# Shaping a nanobody against a DNA repair methyltransferase

The surface covered by our nanobody combined a strand and loops near the target's N-terminus with neighbouring helices and a loop from much later in the chain. That target was the constitutive methylated-DNA--protein-cysteine methyltransferase from Alphaproteobacteria.

Target sequence: MLSASFYTKIGLLSISEAKGSIVSLNWEEKDTKRKTDVASELIKEARRQVEAFLEGNLVVFNLPISPGGSVFQRKVYDQLSNICFGEIRTYGDIAKTIHSGPRPVGNACASNPLPIIIPCHRVLSKTGLGGYSGPGGVETKKFLLDLERNTQKNK

Starting nanobody: QVQLVESGGGLVQAGGSLRLSCAASRSFDSIYLIGWYRQAPGKQRELVADILLIGLAKYADSVKGRFTIARDNAKNTAYLQMNSLKPEDTAVYYCNAIIGGEDYEDLWGQGTQVTVSS

A model of the two together, with the target as the first chain:
Amino acid sequence: MLSASFYTKIGLLSISEAKGSIVSLNWEEKDTKRKTDVASELIKEARRQVEAFLEGNLVVFNLPISPGGSVFQRKVYDQLSNICFGEIRTYGDIAKTIHSGPRPVGNACASNPLPIIIPCHRVLSKTGLGGYSGPGGVETKKFLLDLERNTQKNK
Amino acid sequence: QVQLVESGGGLVQAGGSLRLSCAASRSFDSIYLIGWYRQAPGKQRELVADILLIGLAKYADSVKGRFTIARDNAKNTAYLQMNSLKPEDTAVYYCNAIIGGEDYEDLWGQGTQVTVSS
């Protein structure tokens, strides 16, 4: 497993790969001890796409991913990946598609190993933004949604 | 080359207020994180507060509710408003900025003394 970290406008991100696929994206704290990062060409490309997305210059990720998880979690992640840039769904919308309920869907979203790349930020509750597991929680989710809306306006 | 220009600081009585400023010497597009660390004599440098480019701020527990960090992205400047100052806030305050991504630059200011008398 290879991993590398890089700073972005939403914090210090770490991307990991295994067996030729991206397997995780995590936020890290700045106080992390200096470590030997190993940035493969795949990790470098994933970084480039994440940076381009955060600048509003990429709308579709093109990366080999392997998020893992339970059968149910993977069904949720597949549905999330089908939500296009600038679009939203509710937890209930996803739940209906996979014959489940909004609470189990929400739990799977909270466990998303590849936030941003698998767009769990595009899923909202009926009454508001819902939760988000990244740093800043709802503030980060709001930023991502505003980014996508503003990018669509300019296109 | 970018340099950090610090201002503010000085001597103040307990309960008083100070405002620190930290500006990049040139305009540039990607100060991802900017904030302050402080170091009192005989102690390790500690994070006081920082703020991401997106406006998300983080504070040390010892300053929450008393200090407020803000940034003006058009000016590449951050401000630390320090209210209800205590003698234990006495330290040299160092501005720190992170510029770039994978090969980021970790820039430090020269520091400014803050002294809070009882």

All structures and binding effects here were computed and would need experiments to confirm them. Numbering is sequential along each chain, with no antibody scheme. Each round mutated the best nanobody so far, called the reference, and was compared with it.

## Round 1

Valine in place of Leu56 was predicted to enhance affinity greatly. The starting nanobody had no reliable placement, whereas this CDR2 valine settled against the target's Pro135 and Glu139. A shorter hydrophobic side chain probably fitted better there. The variant became the reference.

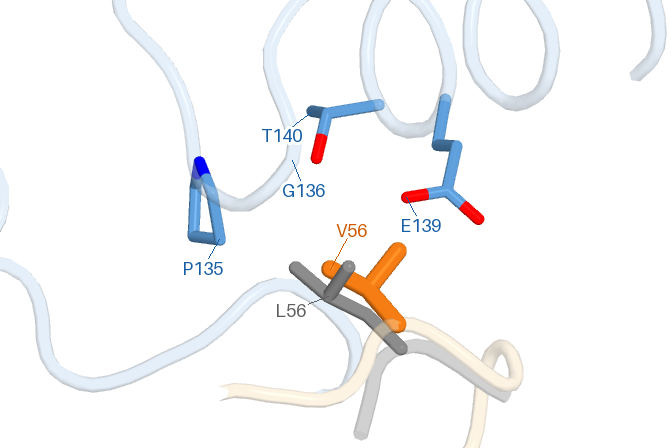
Valine (orange) in place of Leu56 (gray), with target Pro135 and Glu139 (blue). Each close-up shows one of several predicted models, with close polar atoms joined by dashes; only those that persist from model to model count as bonds in the text.

## Round 2

With tryptophan in place of Tyr104, the computed binding outlook was positive. This CDR3 residue kept touching target Tyr7 and traded a hydrogen bond to Arg34 for contact with Ser5 and Leu12. Elsewhere, binder Asn96, Gly101 and Glu102 engaged target Lys30, Tyr7 and Arg47, respectively, so the benefit may have been indirect. The mutation was kept.

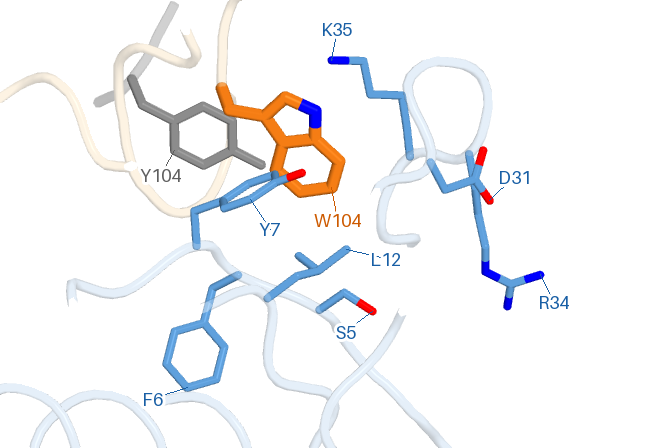
Tryptophan in place of Tyr104, with target Ser5, Tyr7, Leu12 and Arg34.

## Round 3

Methionine in place of Tyr32, isoleucine in place of Leu52 and tryptophan in place of Val56 were expected to weaken binding sharply. In CDR1, position 32 lost target Lys9; in CDR2, position 52 lost Pro135 and position 56 exchanged Glu139 for Gly136. The CDR2 fit may have been distorted. None was kept.

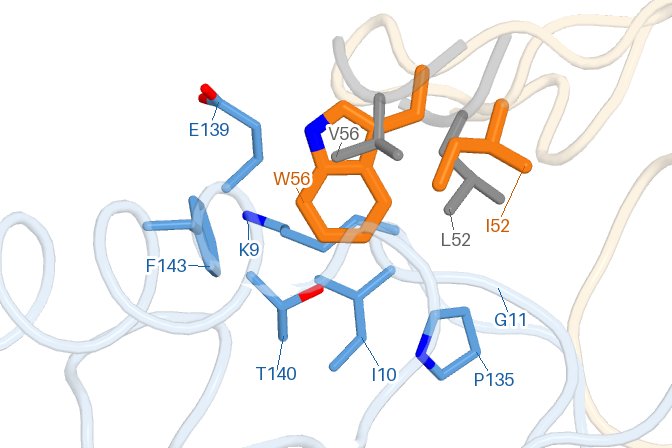
Tryptophan in place of Val56 and isoleucine in place of Leu52, with target Ile10 and Pro135.

## Round 4

Leucine in place of Val56, valine in place of Ile98 and tyrosine in place of Trp104 modified the binder, and predicted affinity fell steeply. Both earlier gains were undone, binder positions 52 and 56 lost target Pro135, and the shortened CDR3 residue 98 no longer reached target Lys30. The reference stood.

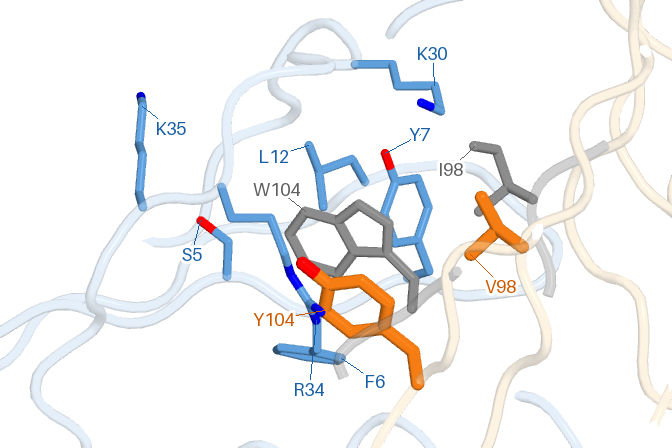
Tyrosine in place of Trp104 and valine in place of Ile98, with target Tyr7 and Lys30.

## Round 5

For methionine in place of Ile54, histidine in place of Trp104 and tryptophan in place of Asp106, binding was expected to fall sharply. In the reference, CDR2's Ile54 lay against target Lys9, Ile10 and Phe143, while CDR3's Asp106 formed a salt bridge with target Lys30. The variant could not be placed reliably and was dropped.

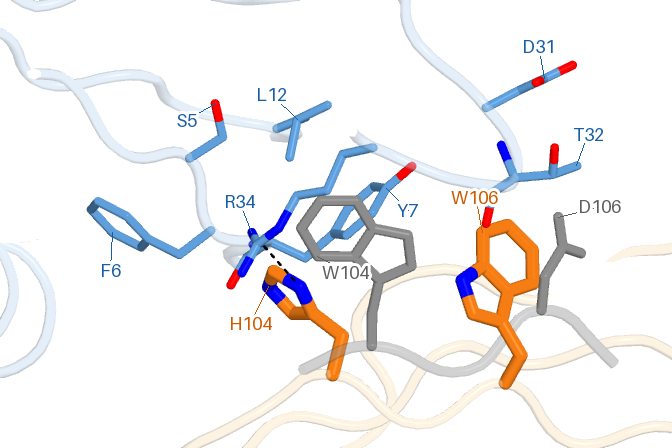
Histidine in place of Trp104 and tryptophan in place of Asp106, with target Tyr7 and Asp31.

## Round 6

With arginine in place of Ser30, valine in place of Ile31 and glutamate in place of Leu53, the nanobody was predicted to bind better than the reference. CDR1's previously unengaged position 30 formed a salt bridge with target Glu55, despite the positive Lys9 nearby. Position 53 still touched that lysine, now with a complementary charge, while position 31 stayed free. Charge pairing plausibly helped, and all three carried forward.

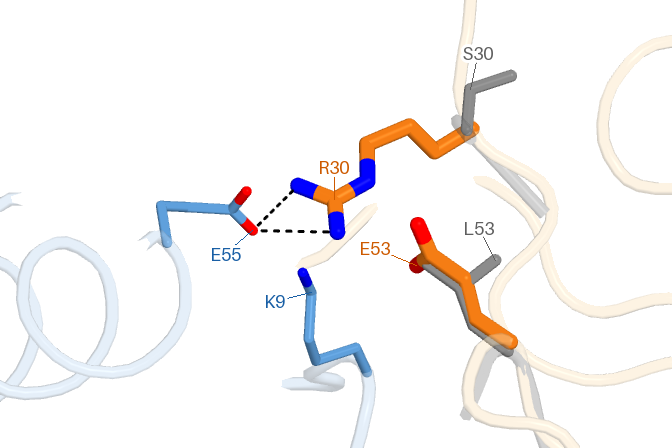
Arginine in place of Ser30 and glutamate in place of Leu53, with target Lys9 and Glu55.

## Round 7

Glutamine in place of Trp104 was roughly neutral for predicted affinity. Glutamine gave up target Ser5, Leu12 and Lys35 but stayed against Tyr7 and hydrogen-bonded to its backbone, while binder Gly101 lost its own bond there. Apparently a polar side chain could stand in for the large ring. The reference kept tryptophan.

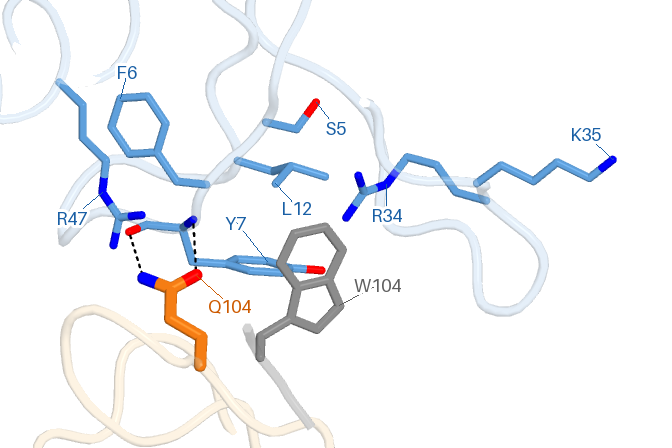
Glutamine in place of Trp104, with target Ser5, Tyr7 and Leu12.

## Round 8

With aspartate in place of Arg30, arginine in place of Lys58 and tryptophan in place of Glu102, the computed outlook was negative. Position 58 preserved its salt bridge to target Glu29, but those to Glu55 and Arg47 disappeared. Tryptophan's new contacts with target Ala4, Phe6 and Ala39 seemingly could not compensate, and the set was discarded.

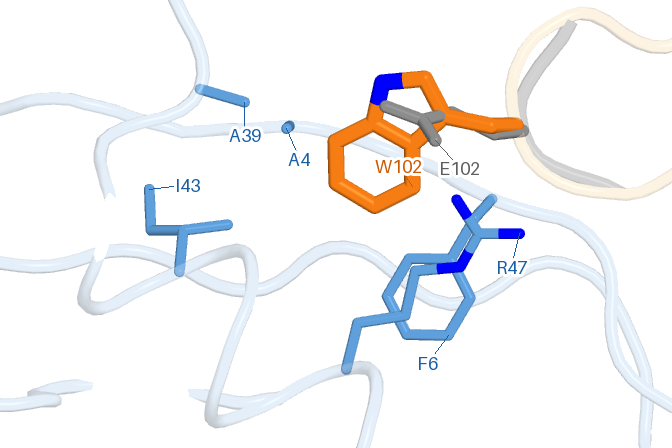
Tryptophan in place of Glu102, with target Ala4, Phe6, Ala39 and Arg47.

## Round 9

Valine in place of Tyr32 was expected to weaken binding. It retained target Tyr7 and Thr8 and even added Lys9, so the contacts did not explain the decline. Tyrosine stayed.

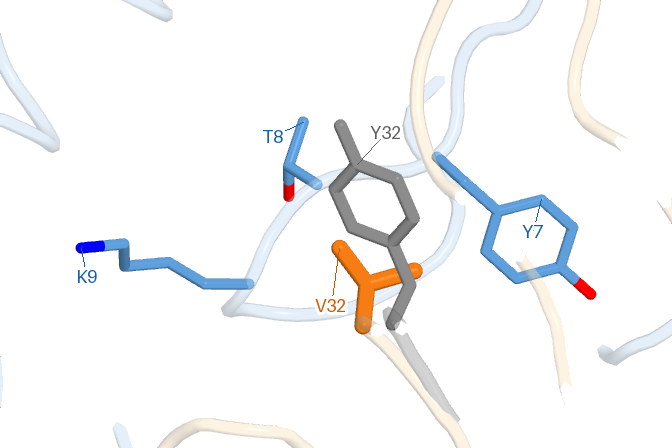
Valine in place of Tyr32, with target Tyr7, Thr8 and Lys9.

## Round 10

The binder received phenylalanine in place of Leu33, tyrosine in place of Asn96 and alanine in place of Gly101, and modelled affinity dropped steeply. Alanine preserved the backbone bond to target Tyr7. Both new rings touched target Lys30, which gained binder Asp50 as a partner but lost Ile98 and Asp106. Crowding around that lysine was a possible cause. None was retained.

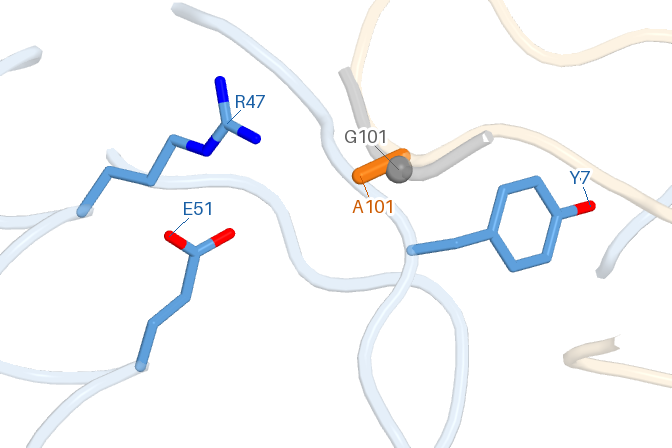
Alanine in place of Gly101, with target Tyr7 and Arg47.

## Round 11

For phenylalanine in place of Asp106, binding was expected to fall. The salt bridge to target Lys30 vanished, and the nanobody adopted another orientation, its new ring against target Leu124, Thr127, Gly128 and Leu129. The acid, which stayed, had probably helped anchor the original arrangement.

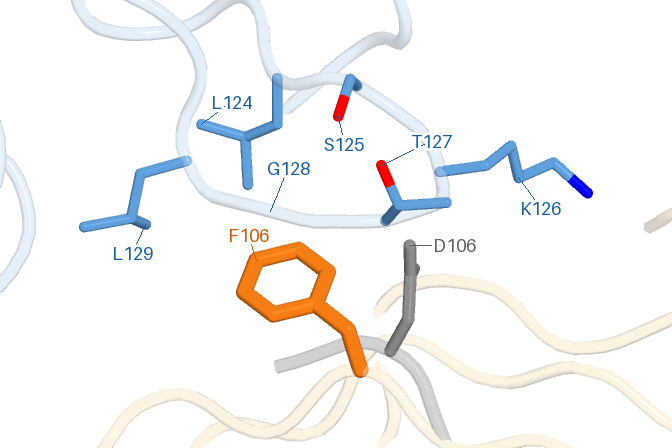
Phenylalanine in place of Asp106, with the old binder overlaid on the new pose near target Leu124 and Leu129.

## Round 12

With arginine in place of Ile54, the nanobody was predicted to bind far worse than the reference. Arginine kept isoleucine's partners and added a hydrogen bond to target Thr140, but binder Leu52 and Val56 both lost target Pro135. The long, charged side chain may have displaced its neighbours. Isoleucine remained.

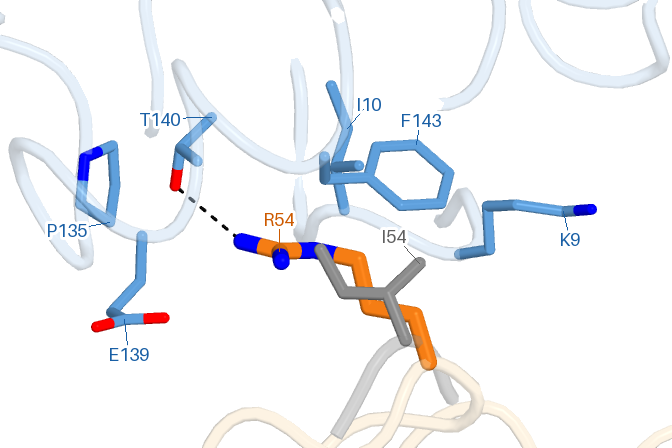
Arginine in place of Ile54, with target Pro135, Thr140 and Phe143.

## Round 13

Aspartate in place of Phe28, glutamine in place of Trp104 and glutamate in place of Asp106 enhanced predicted affinity. CDR1's position 28 made no lasting contact before or after, glutamine again bonded to target Tyr7's backbone, and the longer acid kept its bridge to Lys30. The binder's framework Tyr37 gained target Asp31, and its Gly101 switched from target Tyr7 to Arg47. Glutamine alone had been neutral, suggesting that the other mutations or the combination mattered. This became the reference.

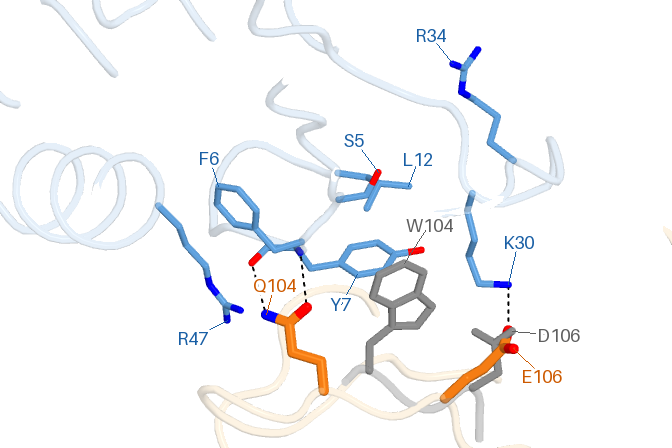
Glutamine in place of Trp104 and glutamate in place of Asp106, with target Tyr7 and Lys30.

## Round 14

With histidine in place of Arg30, phenylalanine in place of Tyr32 and glutamine in place of Glu53, the computed outlook was about neutral. Positions 32 and 53 kept their partners, but histidine only grazed target Glu55, and binder Tyr37 lost target Asp31. A backbone bond from binder Ile54 to target Lys9 perhaps offset this. The reference was unchanged.

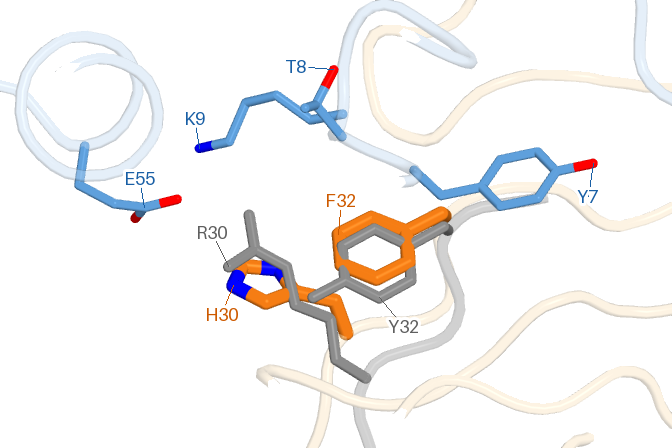
Phenylalanine in place of Tyr32 and histidine in place of Arg30, with target Tyr7 and Glu55.

## Round 15

Glutamine in place of Leu52, aspartate in place of Glu53 and tryptophan in place of Ile54 were expected to weaken binding greatly. Tryptophan extended to target Glu139 and Thr140, but the polar glutamine merely brushed Ile10 and Gly11, and binder positions 52 and 56 lost target Pro135. Extra reach apparently could not replace a snug hydrophobic fit. The set was dropped.

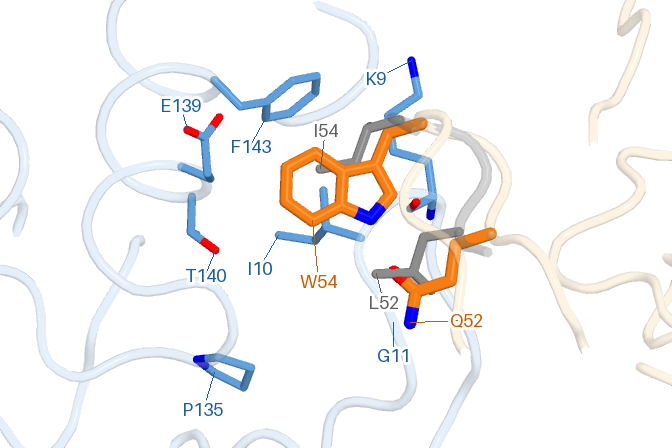
Tryptophan in place of Ile54 and glutamine in place of Leu52, with target Ile10, Pro135 and Phe143.

## Round 16

Phenylalanine in place of Tyr32, glycine in place of Leu33 and leucine in place of Gln104 altered the binder, and predicted affinity plunged. No dependable complex emerged. Glycine removed the side chain that had touched target Lys30, and leucine lacked the amide that had bonded to Tyr7; either could have contributed. The reference stood.

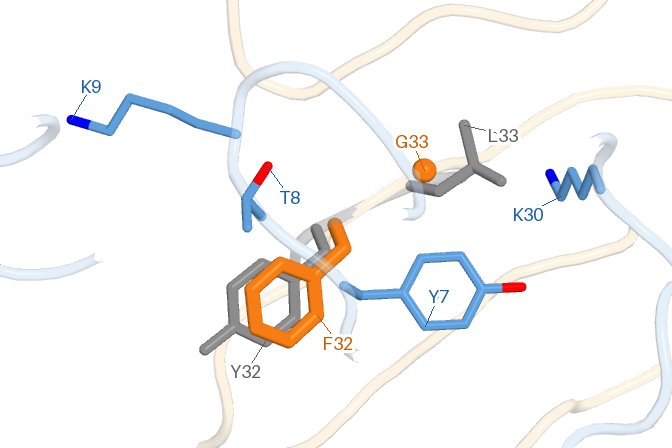
Phenylalanine in place of Tyr32 and glycine in place of Leu33, with target Tyr7 and Lys30.

## Round 17

For threonine in place of Ile54, binding was expected to fall. Threonine hydrogen-bonded to target Lys9's backbone but lost Ile10, while binder Leu52 and Val56 again left target Pro135. It was probably too small and polar for this patch, and isoleucine stayed.

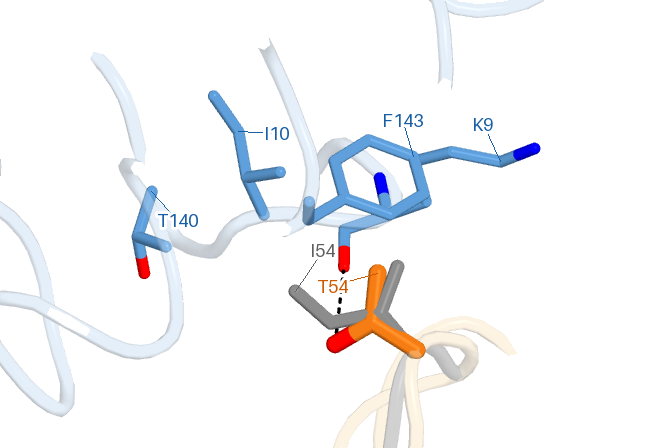
Threonine in place of Ile54, with target Lys9, Ile10 and Phe143.

## Round 18

With proline in place of Leu52, aspartate in place of Val56 and lysine in place of Glu106, the nanobody was predicted to bind far worse than the reference. All three made only glancing contact, and the salt bridge to target Lys30 disappeared. An acid near target Glu139 and a base near Lys30 may have added repulsion to the lost hydrophobic contact. None was kept.

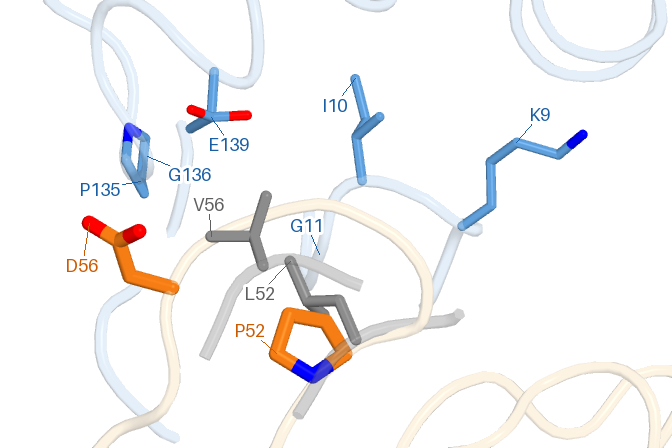
Proline in place of Leu52 and aspartate in place of Val56, with target Gly11, Pro135 and Glu139.

## What this target wants from a binder

The best design came from round 13. It had a confidently modelled interface and was predicted to bind far better than the start, from which it differed by Asp28, Arg30, Val31, Glu53, Val56, Gln104 and Glu106.

Final nanobody: QVQLVESGGGLVQAGGSLRLSCAASRSDDRVYLIGWYRQAPGKQRELVADILEIGVAKYADSVKGRFTIARDNAKNTAYLQMNSLKPEDTAVYYCNAIIGGEDQEELWGQGTQVTVSS

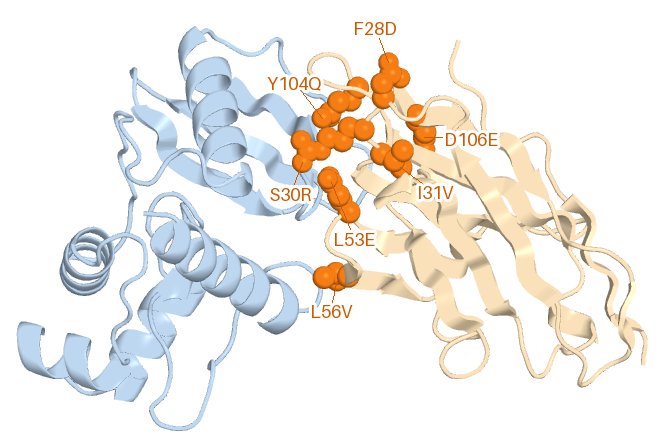
The final complex, with the target pale blue, the binder pale orange and side chains changed from the start as orange spheres.

The predictions favored moderately sized aliphatic side chains in CDR2, with Leu52, Ile54 and Val56 covering target Ile10, Pro135 and Phe143. Around target Lys30, they favored an acid at binder position 106, supported by Leu33, Tyr37, Asn96 and Ile98. Against target Tyr7, they preferred an aromatic residue at 32 and accepted glutamine or tryptophan at 104. Binder Arg30 and Lys58 paired with target Glu55 and Glu29, although Arg30 appeared replaceable in combination.

The predictions argued against removing the acid at 106, crowding target Lys30 with rings, or putting bulky or polar residues at 52, 54 and 56, though much of that evidence came from combined mutations. Above all, they favored preserving CDR2's fit against target Pro135 over adding contacts at its expense.